Interviewer: The starting design is a 73-residue minibinder against a DUF2294 family protein from Bacillales.

The target: MLMKQPLNTIKQEVTRAYNSINQEIFGMGVRSQRIDFVENKIYISAIHKRIPALKILDECDRTLTIQVDKALIEANKRLLREQLELIVGVPIKTILKDYDPQTEYSVTVIIFMENLESNHLQVGTSRNN

The starting design: MTERLKRELDRLYEEARDPQTRQEVWIAEFPLDKGRPDAAIIVAEHIVRDDPNIDPDVYRQLARVIAEYRASQ

In silico complex, binder last:
């Protein structure tokens, strides 16, 4: 059971969690990001530097590197689910994520089971004291 | 050999203090889990040669692991 919070506070906490998880999974910080809340979704677009070891692996075996990228994305999604469900207070239906190493551009879409704005902007619908 | 290499890389992952070095060691381990120790060693060689933040102890141990692998070829 979570206390209701202003949406702006939740956006700040989501931003911090996203950045912290990216540092943990990719070993490098986020250069820029944009986070938008729309209905039951969070859209995150960001620029992340490509890990130098992955550049080397690309030269060696691109198919293997694709598998590494997928494993890193799955680890990222797992940590995002764990932290964002606690922060937002709504179960996550699914997380979709992809990364383009050539442009270093990343997109993440987190789809929640319920509308985020109505659940967090409402302050008590009825009172009984 | 592959099991020993895996144990050594696991240990170096835990010992590495620099986040990027630690992630690069993990990336070296991934090909090993897929039966590709050759690719794992190529990544390890990159770390030794090019990682400017590598901890001296991690450098030394990783260089030893590389040398042991190459000698077994």
């Amino acid at each position: 059971m979570l206390m209701k919070q202003p949406l702006n506070t939740i956006k700040q906490e989501v931003t911090r969690a996203y950045n912290s998880i990216n540092q943990e999974i990719f070993g490098m910080g986020v250069r820029s990001q944009r986070i938008d809340f729309v209905e039951n979704k969070i859209y995150i677009s960001a620029i992340h530097k490509r890990i130098p070891a992955l550049k080397i692996l690309d030269e060696c075996d691109r198919t293997l590197t694709i598998q590494v990228d997928k494993a890193l994305i799955e680890a990222n999604k797992r940590l995002l689910r764990e932290q964002l469900e606690l922060i937002v207070g709504v179960p996550i239906k699914t997380i979709l994520k992809d990364y383009d190493p050539q442009t270093e551009y990343s997109v993440t879409v987190i789809i929640f089971m319920e509308n985020l704005e109505s659940n967090h902007l409402q302050v008590g619908t009825s009172r009984n004291n | 050999m592959t099991e020993r290499l895996k144990r050594e890389l696991d240990r170096l992952y835990e010992e590495a203090r620099d986040p990027q070095t630690r992630q690069e060691v993990w990336i070296a381990e991934f090909p090993l889990d897929k039966g590709r120790p050759d690719a794992a060693i190529i990544v390890a060689e990159h770390i030794v040669r090019d990682d400017p933040n590598i901890d001296p102890d991690v450098y030394r141990q990783l260089a030893r692991v590389i040398a042991e692998y190459r000698a077994s070829q």

How does it sit?

Designer: The structures and the shifts in binding are all predictions, not measurements. On the binder's second helix, Gln23 and Glu24 hydrogen-bond to the target backbone at Ile25 and Ala53 respectively. Binder Trp26, Ile27, Phe30, Pro31 and Lys34 cover a largely hydrophobic surface that includes target Ile51, Leu54, Leu57, Leu64, Val68 and Leu72. In the following loop, binder Arg36 forms a salt bridge with target Asp61. From the binder's third helix, Val43 meets target Leu57, and His46 meets target Pro52, Ala53 and Ile56.

Interviewer: Call the best design so far the template, and compare each binder mutant with it. What about p.Pro19Arg with p.Tyr59Arg?

Designer: Pro19, on the second helix, grazes target Gln23 and Gly27, while Tyr59, on the fourth, has no lasting target contact. The modelled interaction gets weaker. Arg19 gains a salt bridge to target Glu24, but binder Pro31 loses target Leu57 and binder Lys34 loses target Leu64, which may outweigh it.

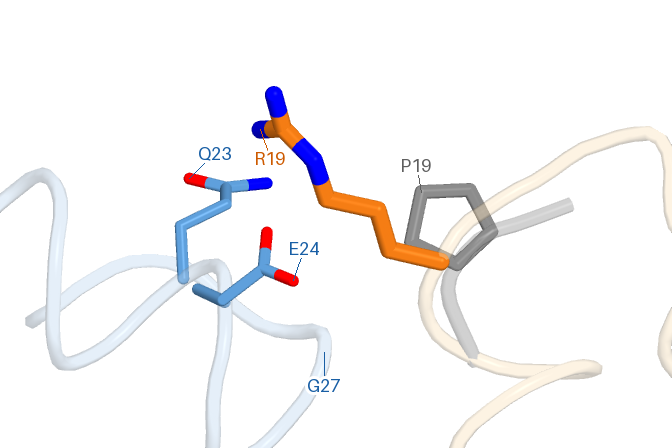
The p.Pro19Arg change, with the old side chain gray, the new one orange, and target Gln23, Glu24 and Gly27 blue. In every panel, a dashed line is a polar contact in that particular model; the text follows the consensus of the predictions, so the two can differ.

Interviewer: And p.Pro19Arg with p.Gln23Arg and p.Tyr69Leu?

Designer: Besides its hydrogen bond, binder Gln23 rests against target Ile25 and Phe26. Tyr69 is off the interface, on the fourth helix. By the score, this mutant is level with the template. Arg23 keeps those contacts and reaches target Leu72, while binder Pro31 loses target Leu57, so gains and losses may cancel.

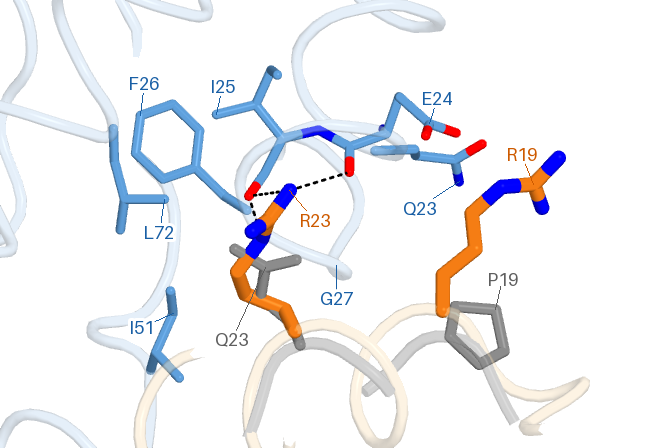
The p.Gln23Arg and p.Pro19Arg changes near target Glu24, Ile25, Phe26 and Leu72.

Interviewer: What about p.Pro19Arg, p.Glu29Gln and p.Ala39Ser?

Designer: Glu29 does not engage the target, and Ala39, on the third helix, brushes target Leu57, Cys60 and Leu64. This is a poorer predicted binder. Ser39 adds a hydrogen bond to target Asp61, and binder Trp26 reaches target Val68, so the contacts leave the decline unexplained.

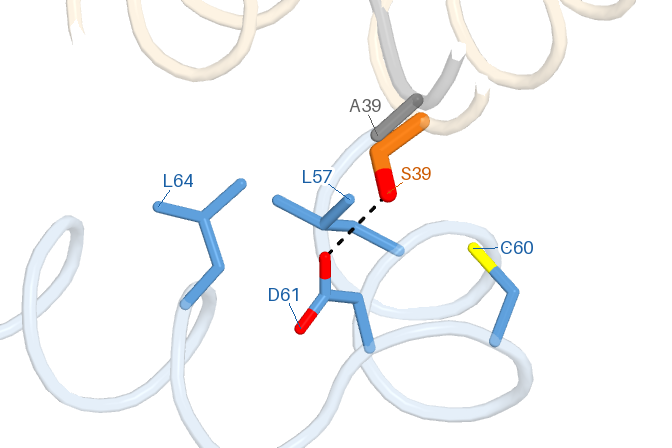
The p.Ala39Ser change beside target Leu57, Cys60, Asp61 and Leu64.

Interviewer: Suppose p.Pro19Arg comes with p.Ile41Lys.

Designer: Ile41 sits on the third helix without a steady hold on the target. The mutant is far inferior by the score, and it cannot be placed reliably. A charge at position 41 might disturb the binder's own packing.

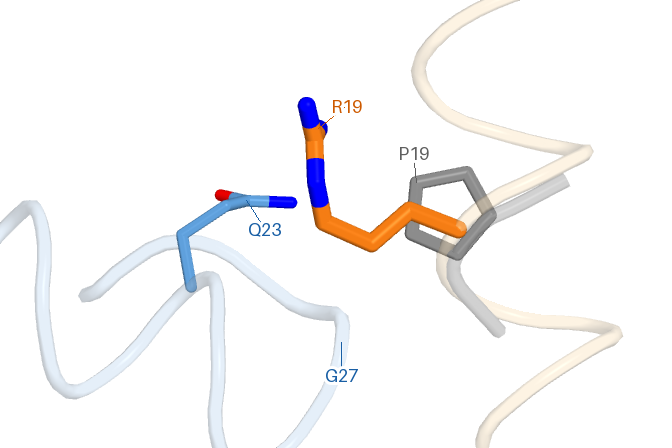
The p.Pro19Arg change beside target Gln23 and Gly27.

Interviewer: How about p.Glu24Asp with p.Val43Glu?

Designer: Binder Glu24 bonds to the backbone of target Ala53, and Val43 lies against target Leu57. The modelled interaction gets much weaker, with no dependable docked arrangement. Aspartate may be too short for that bond, and glutamate probably puts charge against a hydrophobic patch.

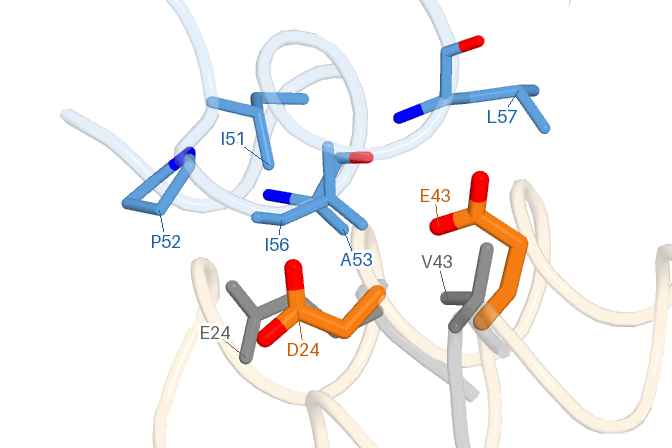
The p.Glu24Asp and p.Val43Glu changes, overlaid on the template's pose, near target Ala53 and Leu57.

Interviewer: And just p.Pro19Arg with p.Ala39Ser?

Designer: Both original residues touch the target only lightly. The result is a much poorer predicted binder. Arg19 meets target Gln23 and Ser39 bonds to target Asp61, neither of which accounts for the drop.

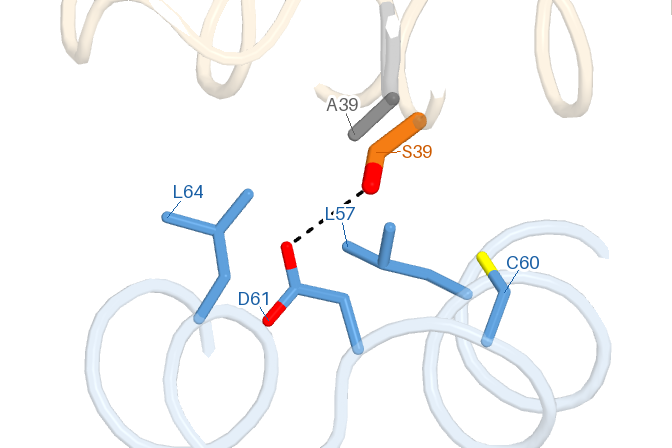
The p.Ala39Ser change with target Asp61 and nearby Leu57, Cys60 and Leu64.

Interviewer: What do p.Pro19Arg, p.Gln20Leu and p.Gln23Ala do?

Designer: Binder Gln20 skims target Gly27, Met28 and Pro52, near where binder Gln23 holds target Ile25. By the score, the mutant is far inferior. Ala23 still has a backbone bond, but Arg19 and Leu20 disengage. Binder Thr21 and Arg22 gain contacts while binder Glu24 and Val43 lose packing, suggesting an unfavorable shift in seating.

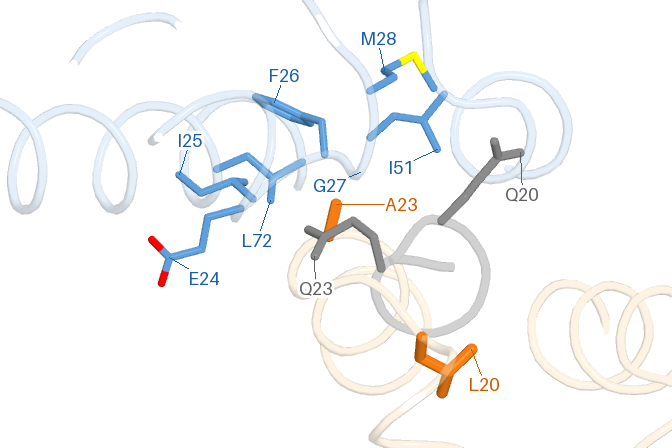
The p.Gln23Ala and p.Gln20Leu changes near target Ile25, Phe26, Gly27 and Met28.

Interviewer: What about p.Glu24Phe with p.Arg36Tyr?

Designer: These replace the binder's hydrogen bond to target Ala53 and its salt bridge to target Asp61. The modelled interaction gets far weaker, and the binder's position becomes uncertain. Bulky aromatics probably cannot stand in for those polar anchors.

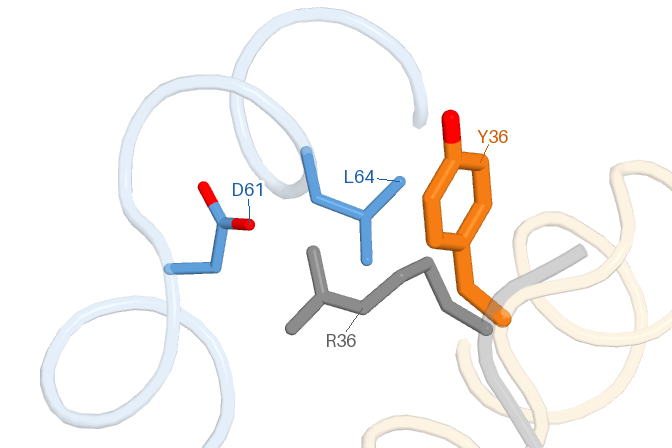
The p.Arg36Tyr change, overlaid on the template's pose, beside target Asp61 and Leu64.

Interviewer: And p.Pro19Val, p.Pro31Asp and p.Ile42Met?

Designer: Pro31 sits against target Leu57 and Leu64, while Ile42 grazes target Ile56 and Cys60. This mutant is a poorer predicted binder. Val19 meets target Gly27 and Met42 meets target Cys60, but Asp31 makes only faint contact, and binder Phe30 loses target Leu64. A carboxylate probably suits those leucines badly.

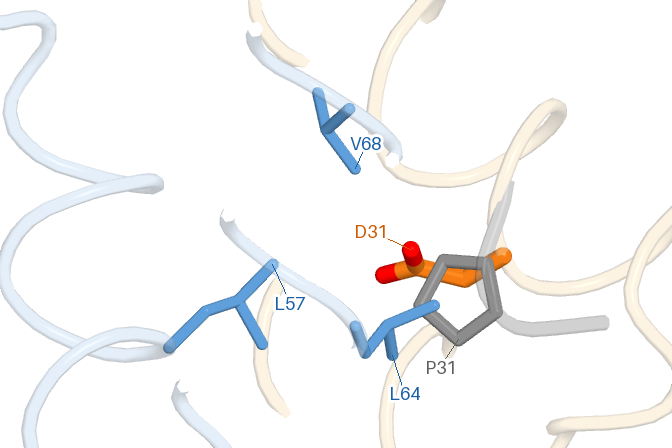
The p.Pro31Asp change among target Leu57, Leu64 and Val68.

Interviewer: How does p.Gln20Val with p.Phe30Leu fare?

Designer: Gln20 is peripheral, whereas Phe30 spreads across target Leu64, Gln67 and Val68. The pair is inferior by the score. Leu30 touches target Val68 and Ala71 instead, and binder His46 loses target Pro52. Leucine may cover this surface less well than the ring.

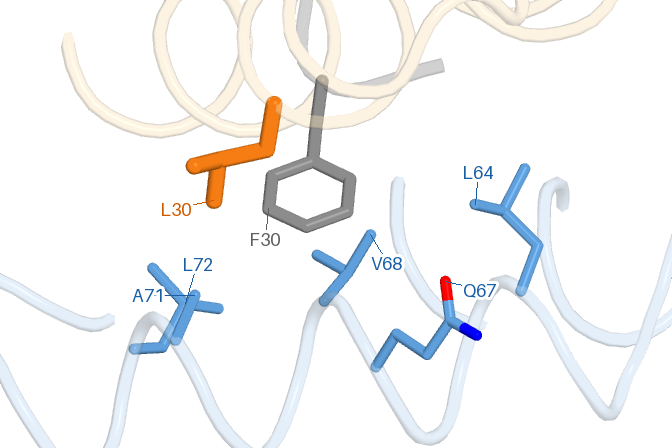
The p.Phe30Leu change near target Leu64, Gln67, Val68 and Ala71.

Interviewer: What about p.Gln20His with p.Ala39Ser?

Designer: Gln20 lightly touches the target around Gly27, and Ala39 does so around Cys60. The modelled interaction gets much weaker. No trustworthy placement emerges, so contacts cannot say which change is responsible.

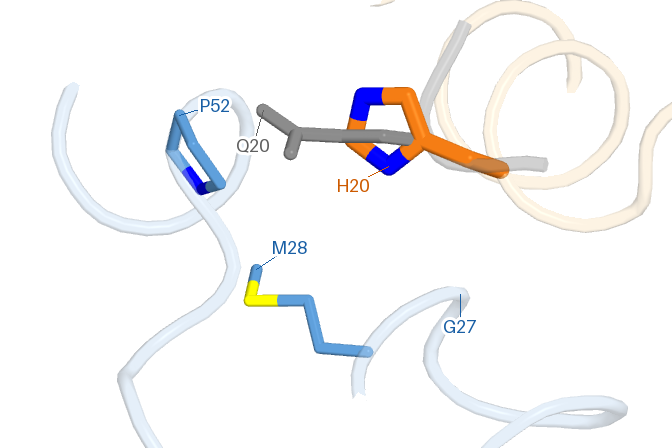
The p.Gln20His change near target Gly27, Met28 and Pro52.

Interviewer: Take p.Phe30Leu, p.Arg36Asp and p.Ile42Thr together.

Designer: Phe30 and Arg36 both lean on target Leu64, Arg36 pairs with target Asp61, and Ile42 is marginal. This is a far poorer predicted binder. Leu30 keeps target Leu64 and Val68, and Thr42 meets target Cys60, but Asp36 lets go. Trading a salt bridge for like charges plausibly contributes.

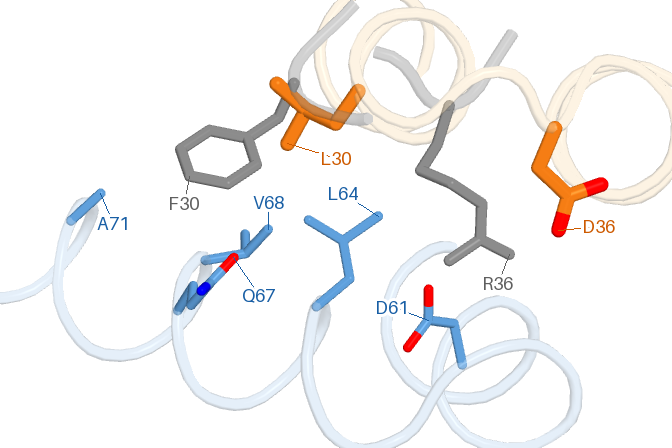
The p.Phe30Leu and p.Arg36Asp changes near target Asp61, Leu64 and Val68.

Interviewer: And p.Gln23Arg with p.Ile54Pro?

Designer: Binder Gln23 holds target Ile25 and Phe26, while Ile54 lies in a loop off the interface. The modelled interaction gets stronger, and this mutant becomes the template. Arg23 keeps the backbone bond and adds target Leu72, though binder Pro31 and Lys34 lose some packing. Arginine's reach may help, or proline may stiffen the loop. Neither is isolated, and Arg23 brings no net gain in the earlier combination.

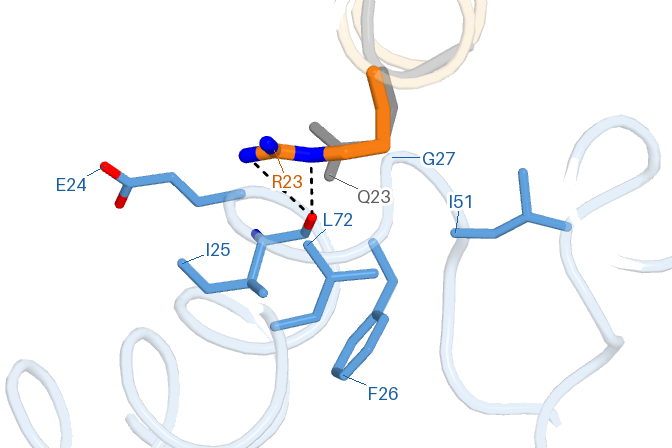
The p.Gln23Arg change near target Ile25, Phe26 and Leu72.

Interviewer: On that template, what about p.Tyr13Glu, p.Pro31Ala and p.Ala39Ser?

Designer: Tyr13, on the first helix, has no regular target contact. Pro31 rests on target Leu64, which Ala39 also brushes. The mutant is a better predicted binder, so all three changes join the template. Ala31 keeps target Leu64, binder Lys34 regains it, and Ser39 bonds to target Asp61. Since Ser39 also appears in poorer mutants, that bond is not enough by itself. Removing a proline from the helix may let it settle better, though the credit cannot be divided.

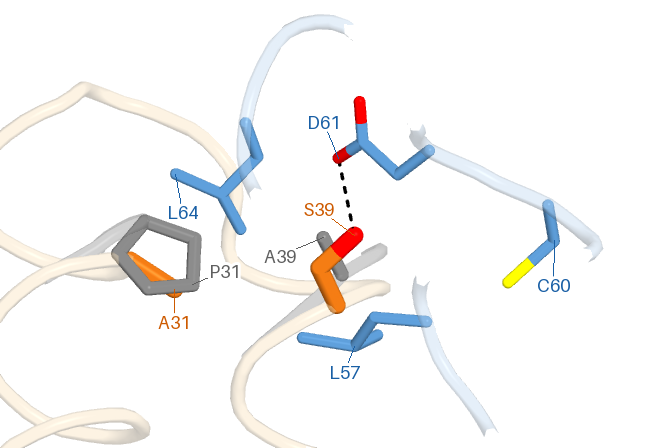
The p.Ala39Ser and p.Pro31Ala changes near target Leu57, Asp61 and Leu64.

Interviewer: How about p.Arg64Ala with p.Ser72Ala?

Designer: Both sit on the binder's fourth helix, outside the interface. The modelled interaction is essentially unchanged, and the template stays. Neither alanine engages the target, which probably explains it.

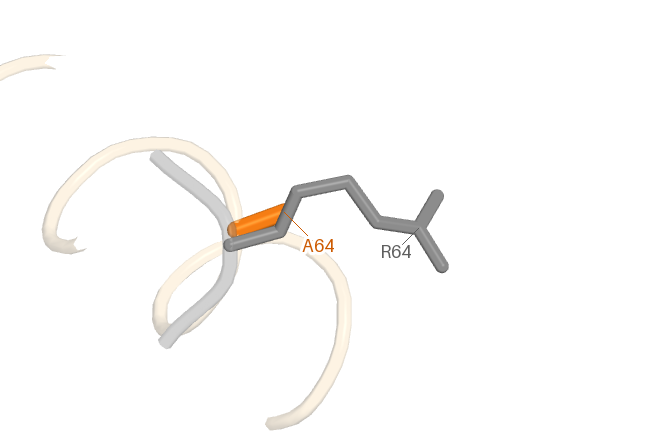
The p.Arg64Ala change, with no target residue near enough to draw.

Interviewer: What does p.Pro19Arg with p.Tyr59Arg do on this template?

Designer: Pro19 now rests on target Gly27, and Tyr59 remains uninvolved. The mutant roughly ties by the score and is not kept. Arg19 touches target Gln23 and Gly27. The packing losses this pair brings to the starting design are absent, which may be why it is tolerated here.

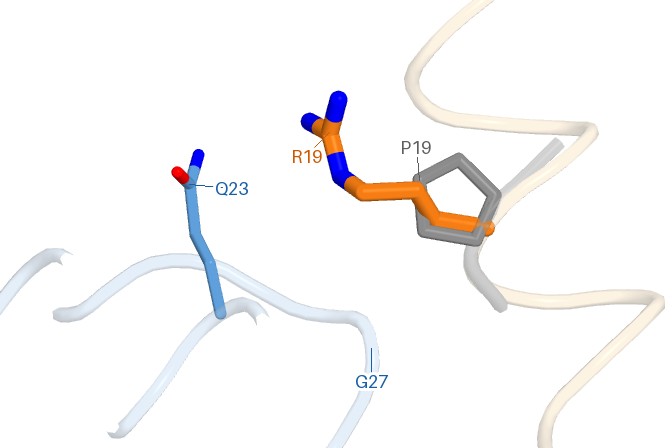
The p.Pro19Arg change next to target Gln23 and Gly27.

Interviewer: And p.Leu5Ser with p.Tyr69Leu?

Designer: These positions, on the first and fourth helices, make no sustained target contact. This is a comparable predicted binder, so the template stands. Binder Lys34 picks up target Gln67, but the new residues stay off the interface, which likely limits their effect.

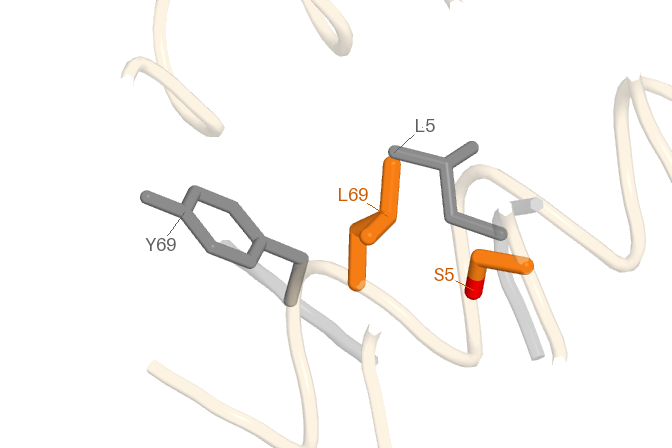
The p.Leu5Ser and p.Tyr69Leu changes, with no target residue close enough to show.

Interviewer: What about p.Arg23Ile with p.Ile27Glu?

Designer: Arg23 bonds to the backbone of target Glu24 and Ile25, and Ile27 nestles against target Ile51 and Leu54. The modelled interaction gets much weaker. Ile23 lacks those bonds, Glu27 meets target Leu57 instead, and binder Glu24 loses its bond to target Ala53. Losing the anchor while charging a hydrophobic contact probably displaces the helix.

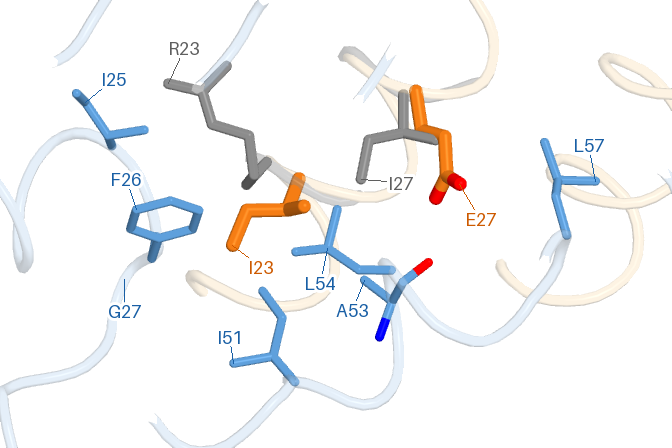
The p.Arg23Ile and p.Ile27Glu changes near target Ile25, Phe26, Ile51, Leu54 and Leu57.

Interviewer: Which design comes out best?

Designer: The template carrying p.Tyr13Glu, p.Gln23Arg, p.Pro31Ala, p.Ala39Ser and p.Ile54Pro. It is a far better predicted binder than the start, with a confidently modelled interface.

Its sequence: MTERLKRELDRLEEEARDPQTRREVWIAEFALDKGRPDSAIIVAEHIVRDDPNPDPDVYRQLARVIAEYRASQ

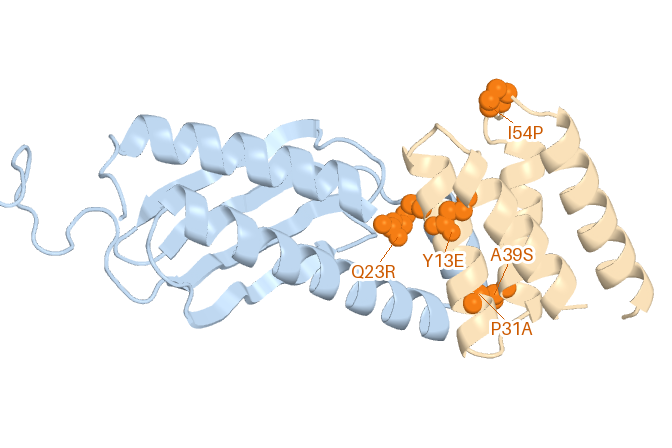
The whole final complex, with the target pale blue, the binder pale orange, and side chains that differ from the start as orange spheres.

Interviewer: So what does this target want from a binder?

Designer: The predictions favor a hydrophobic center with polar anchors around it. In the center, binder Trp26 covers target Leu72, Ile27 covers target Ile51 and Leu54, and the ring of Phe30 spans target Leu64, Gln67, Val68 and Ala71. The binder's small Ala31 fits against target Leu64, while its Ile42, Val43 and His46 cover target Ala53, Ile56 and Leu57.

For anchors, they favor long hydrogen-bonding side chains that reach the target backbone, as binder Arg23 and Glu24 do, and a positive Arg36 facing target Asp61. Binder Ser39 also bonds to that aspartate, but accompanies a gain only in the final combination.

They disfavor mutants with acidic residues at binder positions 27, 31, 36 or 43, lysine at 41, leucine at 30, or a shorter or aromatic residue at 24. No mutant with Arg19 comes out ahead. Because the changes all come in groups, each preference for a single position remains an inference.